User: The target is transcription and mRNA export factor ENY2 from Ceratopteris richardii.

Target sequence: MRASVNRPPTPDGDEEKAAEPTLQEIINIKLIESGEKEKLKELLRERLIECGWKDEMKGYCRALTRKRGRADVTLDELIRTITPKGRSSVPDSVKAELLQRIRSFLLSAAL

Starting antibody Fv, numbered sequentially along each chain: VH: EVQLVQSGAEVKKPGASVKVSCKASGYTFTDDVMHWVRQAPGQGLEWMGRIVPRSGITNYAQKFQGRVTMTRDTSISTAYMELSRLRSDDTAVYYCARSYGDYWGQGTLVTVSS VL: QSVLTQPPSVSEAPRQRVTISCSGSSSNIGDFSVHWYQQLPGKAPKLLIYYTDYRSAGVSDRFSGSKSGTSASLAISGLQSEDEADYYCAAYDSSSSERVFGGGTKLTVL

In silico complex, binder last:
């Protein structure tokens, strides 16, 4: 006789999305609370100097202003042009290093 | 296994030039800067400059500006450092080092003597 | 002349703790991470500590790094005879756009 076994309602996927943090949100909160997010931001800034990214972006800005003339290039135009270049110019090794540190942090936090 | 393998020891006369090579393996050569650091006998480490291998952009220590040239050949994953107008106080071990120095070459002794 | 200041030598008994200081300025240690290298005689430098307090792979947890203000410290606990070496600190310096080193510290285990 299987009658009368009432399972408690389980949250469905929509309730979980509305009520509970995603894995990304949990990781981000752990990084913030531990201070590890600030360490990673400093690491990224220094790695961008160490990989030459900063110098390459300066060179790109100079090339843009030389081609167009300095008076003809606005700050907003520079930012719009440079931003996708900046993102695409980050080396895979820098991204991999940041990911490895996040992984190591999560392992040390008792995964 | 990241490795940086440098060219062999050299003996030079004052006024000559030397070019040291550093062949990289075990990583994407164009992803990290290459630094050059020297160490005179019994002395500390001295930064000479760095090169961004993807673009060839260089930055030299002010002390070596005008005498040092750093280049690379990305097709063979090799960085080069050339120091000109050598003098006896340029006698040192010359190292290449990746990025923040997680890997170093074995060093190249350059002796400058008359 | 080194930009970062380290004591020329430090010494301590086995199994004890020693610290090696590295003093800089706001343009280097104040704003940027410190890396520490061990150099055994006749060898290339070896990374011990990077980004101030991360240990390099294979480095004992007896080694630790920290910084406060414009000064950094390398601490070595449980001193062993194989810890005898020269130790260098390094950091980026924004005022010169150069990497700068300390003058090195010779550690002796008595």
């Amino acid at each position: 006789m299987r009658a009368s076994v009432n399972r408690p309602p389980t949250p469905d996927g929509d309730e979980e999305k509305a009520a509970e943090p995603t894995l990304q949100e949990i990781i981000n909160i752990k990084l913030i609370e531990s201070g590890e997010k600030e360490k990673l931001k400093e690491l990224l800034r220094e790695r961008l100097i160490e990989c030459g990214w900063k110098d390459e972006m300066k060179g790109y800005c100079r090339a843009l202003t030389r081609k167009r003339g300095r008076a003809d290039v606005t700050l907003d135009e520079l930012i719009r042009t440079i931003t996708p270049k900046g993102r695409s110019s980050v080396p895979d090794s820098v991204k991999a290093e940041l990911l490895q540190r996040i992984r190591s942090f999560l392992l040390s936090a008792a995964l | 296994e990241v490795q940086l393998v440098q060219s062999g020891a050299e003996v030079k006369k004052p006024g000559a030039s030397v070019k040291v090579s550093c062949k990289a393996s075990g990583y994407t050569f164009t992803d990290d800067v290459m630094h050059w650091v020297r160490q005179a006998p019994g002395q500390g480490l001295e930064w000479m400059g760095r090169i961004v291998p993807r673009s060839g952009i260089t930055n030299y220590a002010q002390k070596f500006q005008g005498r040092v040239t750093m280049t690379r050949d990305t097709s063979i994953s090799t960085a080069y450092m050339e120091l000109s107008r050598l003098r006896s106080d340029d006698t040192a071990v010359y190292y290449c080092a990746r990025s923040y120095g997680d890997y170093w070459g074995q060093g190249t002794l350059v002796t400058v003597s008359s | 002349q080194s930009v970062l200041t380290q004591p020329p030598s430090v010494s301590e008994a086995p199994r004890q703790r020693v610290t090696i200081s590295c003093s800089g300025s706001s343009s280097n240690i104040g704003d940027f991470s410190v890396h520490w290298y061990q150099q055994l005689p006749g060898k290339a430098p070896k990374l011990l500590i990077y980004y101030t307090d991360y240990r390099s792979a294979g480095v004992s947890d007896r080694f630790s790094g920290s910084k406060s203000g414009t000064s950094a410290s390398l601490a070595i606990s449980g001193l062993q005879s194989e810890d005898e070496a020269d130790y260098y600190c390094a950091a980026y310096d924004s005022s010169s756009s150069e990497r700068v080193f300390g003058g090195g510290t010779k550690l002796t285990v008595l």

Expert: All structures and outcomes here are computed predictions, with no experimental confirmation.

User: VH Y100, in CDR-H3, hydrogen-bonds to target E97. Is Y100E predicted to be beneficial?

Expert: No, it is highly detrimental. The model cannot place the antibody reliably, so the starting design remains the current lead. A negative charge near target E97 and E50 is plausibly repelled.

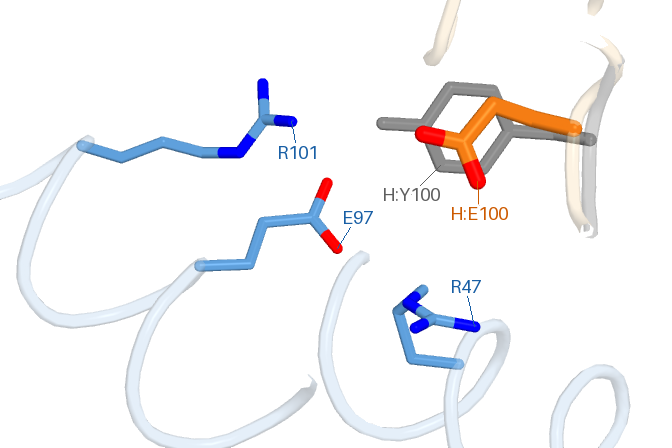
VH Y100E laid onto the earlier pose near target R47, E97 and R101, with the old side chain gray, the new orange and target residues blue. Dashes in these pictures mark polar contacts in a single prediction; some don't hold up in repeat predictions, and the text doesn't count them.

User: How does VH Y100R, replacing that same tyrosine, stack up against the current lead?

Expert: Ahead in predicted binding, so it becomes the current lead. The arginine forms a salt bridge with target E50, which probably outweighs its closeness to the positive R47.

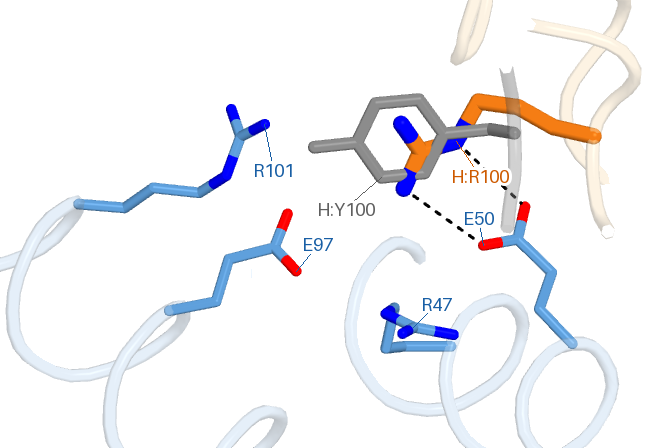
VH Y100R with target R47, E50, E97 and R101.

User: VH V33, in CDR-H1, rests against target E50 and shares a backbone hydrogen bond with it. Is V33S a stronger binder, weaker binder or no change?

Expert: A stronger predicted binder, and it is kept. Serine bonds to the backbone of target E50 and touches C51, while VH S99 gains a bond to E50. A small polar residue seems to suit this spot.

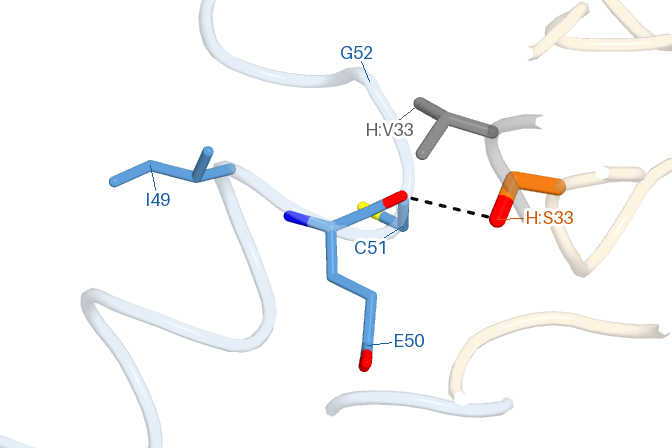
VH V33S with target I49, E50, C51 and G52.

User: VH D31 touches target D92 and S93, VH S55 bonds to target E56, and VL R99 pairs with target E50. Do VH D31N, VH S55K and VL R99N improve recognition?

Expert: No, predicted recognition worsens. The charge repulsion at target D92 goes and the lysine pairs with E56, but E50 loses its salt bridge and other contacts. Those losses may dominate, though no edit is isolated.

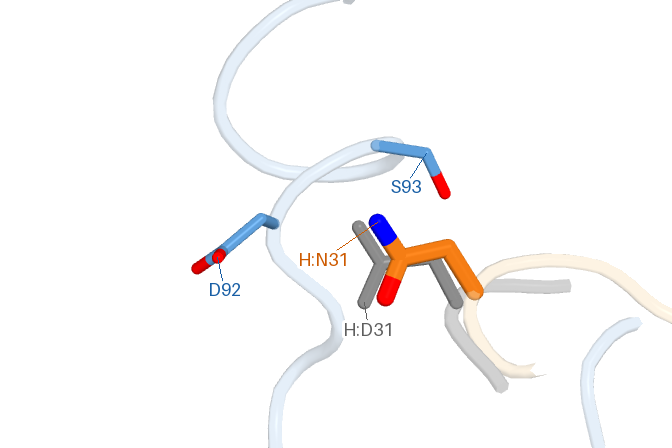
VH D31N with target D92 and S93.

User: In the current lead, VH D32 pairs with target R47, VH R100 with target E97, and VL Y92 touches target I49. Are VH D32S, VH R100W and VL Y92W bad news?

Expert: Yes, very bad news for predicted binding. The tryptophans lie against target E50 and I49, but both salt bridges vanish, and packing apparently cannot replace them.

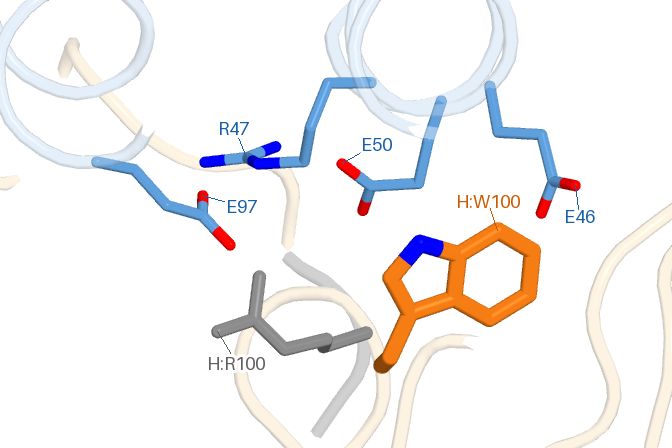
VH R100W with target E46, R47, E50 and E97.

User: Does VH D32S alone, at the residue paired with target R47, leave binding intact?

Expert: No, it impairs predicted binding. Serine only grazes target S93, and VH R54 also loses its salt bridge to target E56. This pose seems to rely on the aspartate's charge.

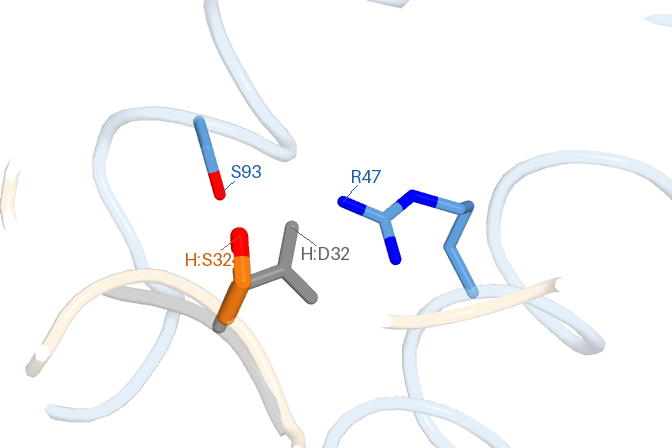
VH D32S with target R47 and S93.

User: VH S99 bonds to target E50, VH R100 pairs with target E97, and VL Y54 lies against target K39, L43 and R101. Are VH S99Q, VH R100S and VL Y54D beneficial?

Expert: No, they are predicted to be highly detrimental. The glutamine bonds to target R47, the serine to E50, and the aspartate pairs with R101. Losing the E97 salt bridge and the aromatic packing probably costs more.

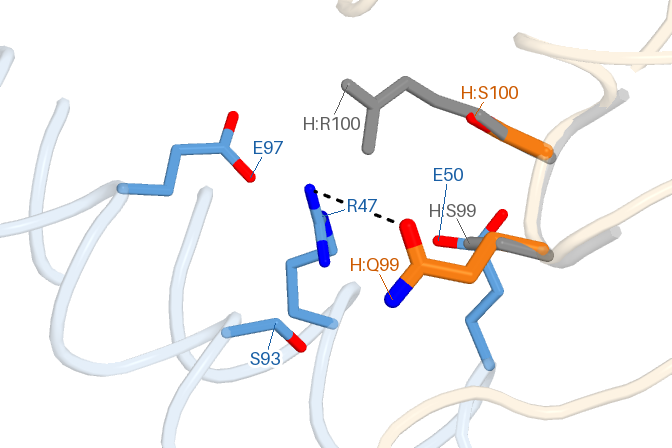
VH R100S and S99Q with target R47, E50, S93 and E97.

User: VH V52 sits against target G52, while VL S94 has no stable contact. How does VH V52N with VL S94L compare with the current lead?

Expert: It falls behind in the prediction. Asparagine bonds to the backbone of target G52 and leucine brushes K54, but hydrogen bonds to target S93 and E56 disappear, perhaps cancelling the gain.

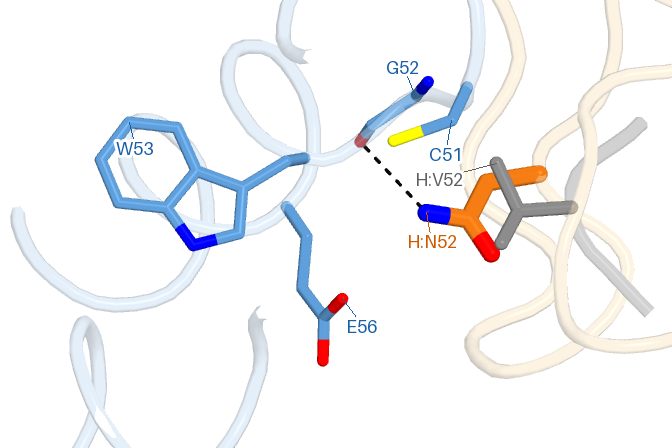
VH V52N with target C51, G52, W53 and E56.

User: VH R54 pairs with target E56 and bonds to the S89 backbone; VL Y54 covers target K39, L43 and R101. Stronger, weaker or unchanged with VH R54Y and VL Y54W?

Expert: Weaker, as modelled. The new tyrosine hardly reaches target E56, and the tryptophan keeps only R101. Either loss could be responsible.

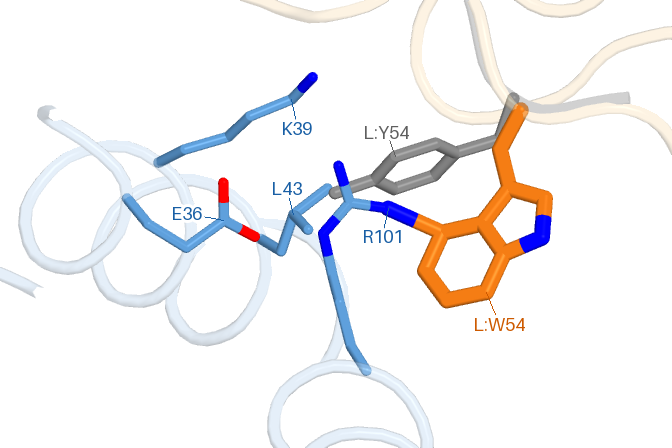
VL Y54W with target E36, K39, L43 and R101.

User: VL F32, in CDR-L1, packs against target R45 and E46. Does F32Y improve recognition?

Expert: No, predicted recognition is essentially unaffected, and the edit is dropped. The packing stays and a hydrogen bond to target R45 appears, perhaps worth little because water competes for it.

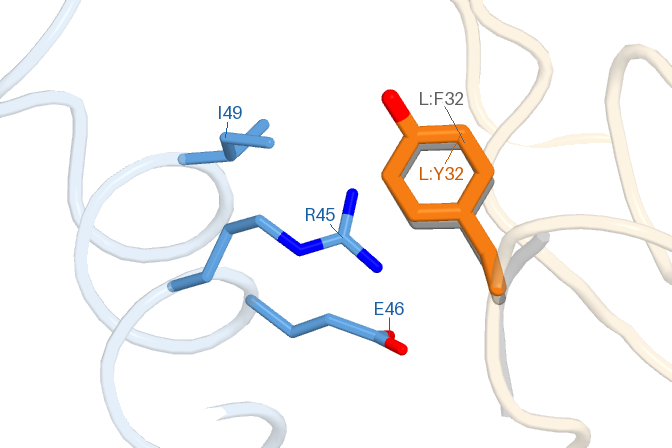
VL F32Y with target R45, E46 and I49.

User: VH D31 touches target D92 and S93, VH D32 pairs with target R47, and VH V52 meets target G52. Are VH D31N, D32S and V52I bad news?

Expert: Yes, predicted binding drops sharply. Asparagine keeps the backbone bond to target S93 and isoleucine reaches E56, but serine has no lasting contact. The missing R47 salt bridge likely contributes, along with a lost bond from VH S99 to target E50.

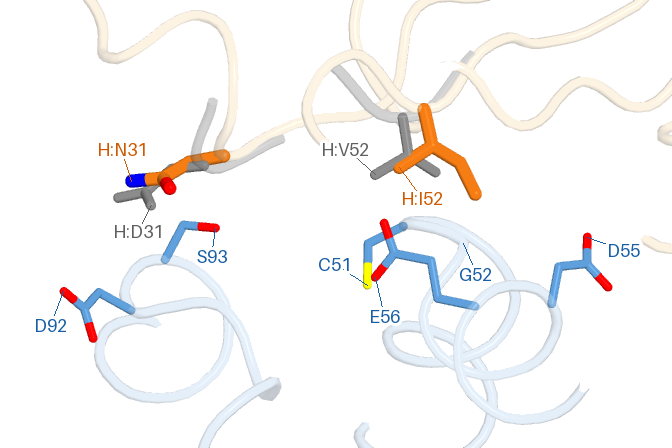
VH D31N and V52I with target C51, G52, D55, E56, D92 and S93.

User: VH D32 pairs with target R47, VH I57 lies against target D55 and E56, and VL S97 has no regular partner. Do VH D32S, VH I57T and VL S97E leave binding intact?

Expert: Yes, and they improve predicted binding, giving a new current lead. The pose shifts: threonine bonds to target D55, VH D31 to target R47 and S93, and VH S33 to target E50. The new serine skims target R47 and E50, and the glutamate makes no steady contact. Since D32S hurts alone, the gain probably depends on its companions and the new pose.

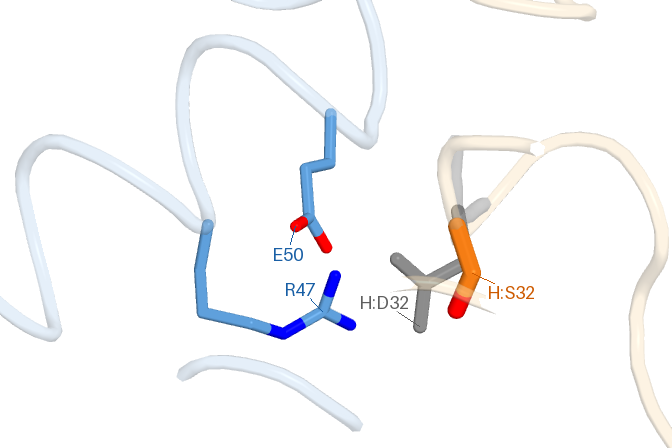
VH D32S with target R47 and E50, the old binder laid onto the new pose.

User: VH T30 grazes target E50 and C51, VH D31 bonds to target R47 and S93, and VH R54 bonds to the target's C51 backbone. Are VH T30L, D31W and R54F beneficial?

Expert: No, they are inconsequential in the prediction and are not kept. Leucine remains peripheral, tryptophan covers target P91 and S93, and phenylalanine covers C51, G52 and E56. Added packing may just offset lost hydrogen bonds.

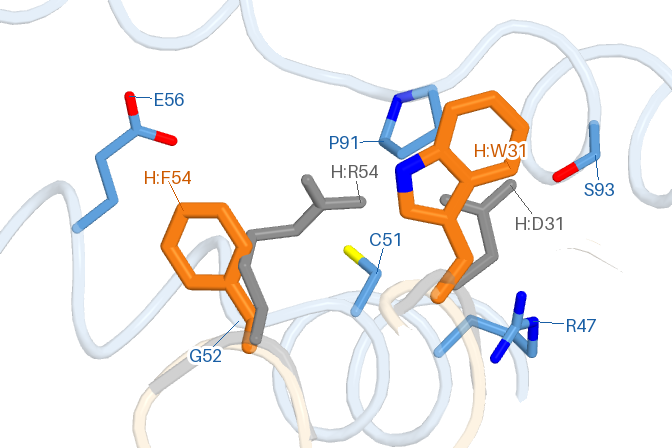
VH D31W and R54F with target R47, C51, G52, E56, P91 and S93.

User: VH V52 touches target I49, VH S99 bonds to target E50, and VL Y51 contacts target E42, L43 and E46. Where do VH V52I, VH S99N and VL Y51R stand against the current lead?

Expert: Behind it in predicted binding. Arginine pairs with target E42 and E46, but isoleucine and asparagine merely press against E50. Side-chain bonds to target E50 from VH S33 and position 99 are lost, as are VL S33's bonds to target E42, which may explain the decline.

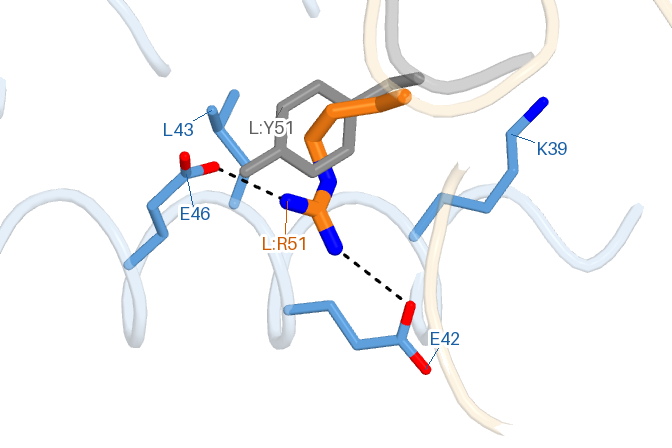
VL Y51R with target K39, E42, L43 and E46.

User: VH S32 skims target R47 and E50, and VL F32 rests on target E42. Which bin fits VH S32Y with VL F32H: stronger, weaker or no change?

Expert: Stronger predicted binding, and both edits join the current lead. Tyrosine packs against target R47, while histidine hardly touches E42 and VL R99 loses a salt bridge to target E46. An aromatic ring against arginine is a plausible gain, though neither edit is isolated.

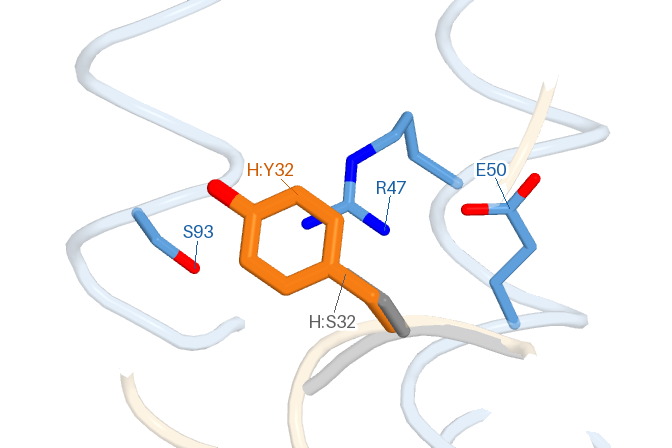
VH S32Y with target R47, E50 and S93.

User: In CDR-L2, VL Y51 touches target E42 and L43, and VL Y54 contacts target E36, K39 and R101. Do Y51T and Y54W improve recognition?

Expert: No, modelled recognition is about the same, so the current lead stays. Tryptophan adds target L40 and L43, while threonine trades E42 and L43 for K39. The changes may cancel.

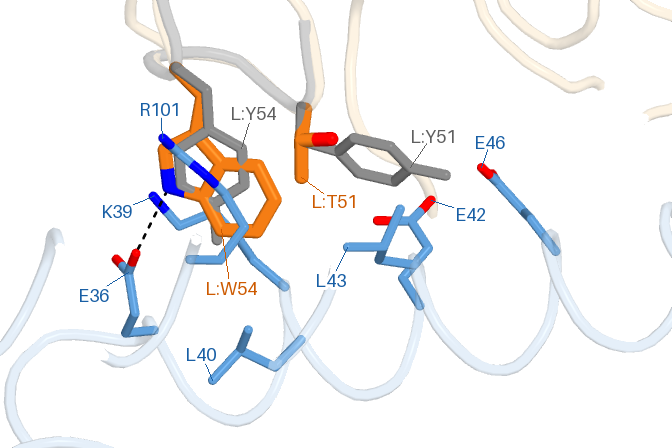
VL Y54W and Y51T with target E36, K39, L40, E42, L43, E46 and R101.

User: VH S33 hydrogen-bonds to target E50. Is S33V bad news?

Expert: Yes, it brings a large predicted loss. Valine packs against target E50 and C51 but can bond only through its backbone. Serine beats valine in both poses, suggesting that its hydroxyl matters.

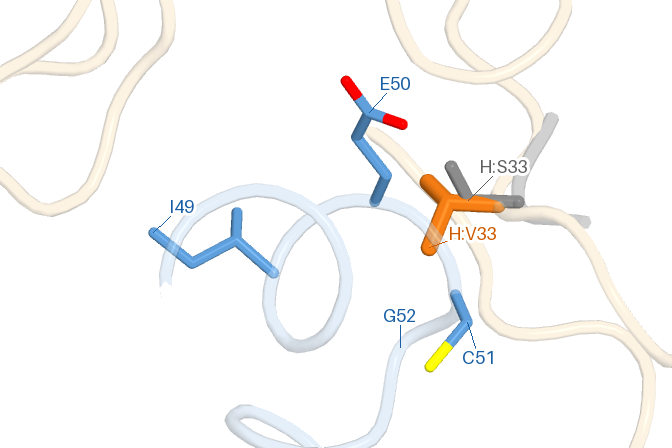
VH S33V with target I49, E50, C51 and G52, the old binder laid onto the new pose.

User: VH R50, in CDR-H2, only brushes target I49. Does R50Y leave binding intact?

Expert: No, it impairs predicted binding, and the current lead stays. Tyrosine touches target G52 and bonds to D55, but the pose shifts and VH D31 and Y32 lose target R47. The local gain seems to cost better contacts elsewhere.

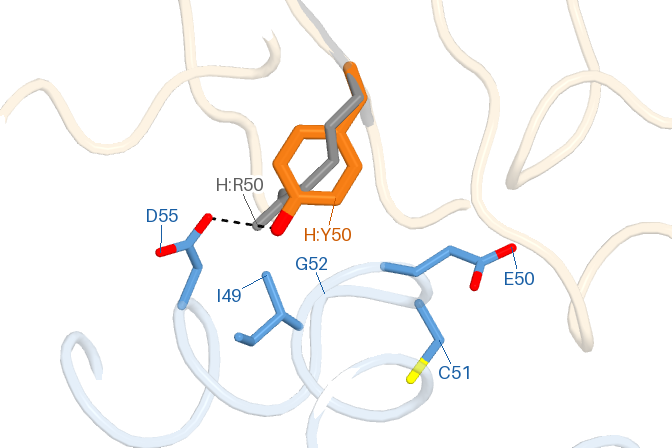
VH R50Y with target I49, E50, C51, G52 and D55, the old binder laid onto the new pose.

User: Which design is best overall?

Expert: The one carrying VH D32Y, V33S, I57T and Y100R, with VL F32H and S97E. It has a confidently modelled interface and far better predicted binding than the start.

Final sequence: VH: EVQLVQSGAEVKKPGASVKVSCKASGYTFTDYSMHWVRQAPGQGLEWMGRIVPRSGTTNYAQKFQGRVTMTRDTSISTAYMELSRLRSDDTAVYYCARSRGDYWGQGTLVTVSS VL: QSVLTQPPSVSEAPRQRVTISCSGSSSNIGDHSVHWYQQLPGKAPKLLIYYTDYRSAGVSDRFSGSKSGTSASLAISGLQSEDEADYYCAAYDSSSEERVFGGGTKLTVL

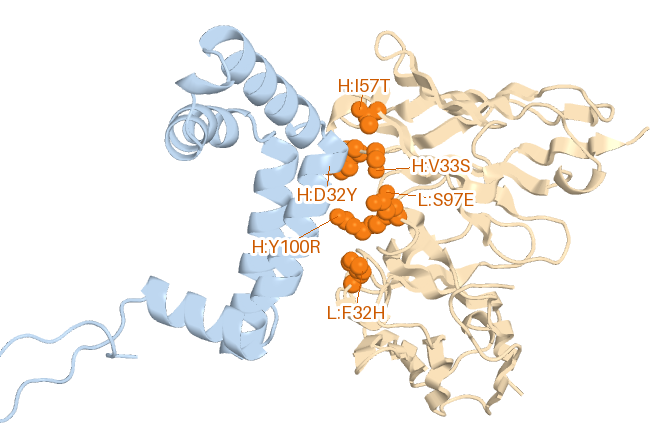
The final complex, with the target pale blue, the binder pale orange and side chains that differ from the start as orange spheres.

User: What does this target want from a binder?

Expert: The predictions favor small hydroxyl side chains at VH 33 and 99 for target E50, and arginine at VH 100 for target E97. In the final pose, target R47 takes a tyrosine at VH 32 and a backbone bond from VH D31, while target D55 takes hydroxyls at VH 55 and 57. VL Y50, Y51 and Y54 supply aromatic side chains around target E36, L43 and R101, with VL D53 pairing with target K39 and VL S33 bonding to target E42.

The predictions disfavor glutamate at VH 100, valine at VH 33, tyrosine at VH 50, and giving up a contact with target R47 without replacing it. Extra bulk or a new salt bridge brings no reliable gain when existing contacts are lost.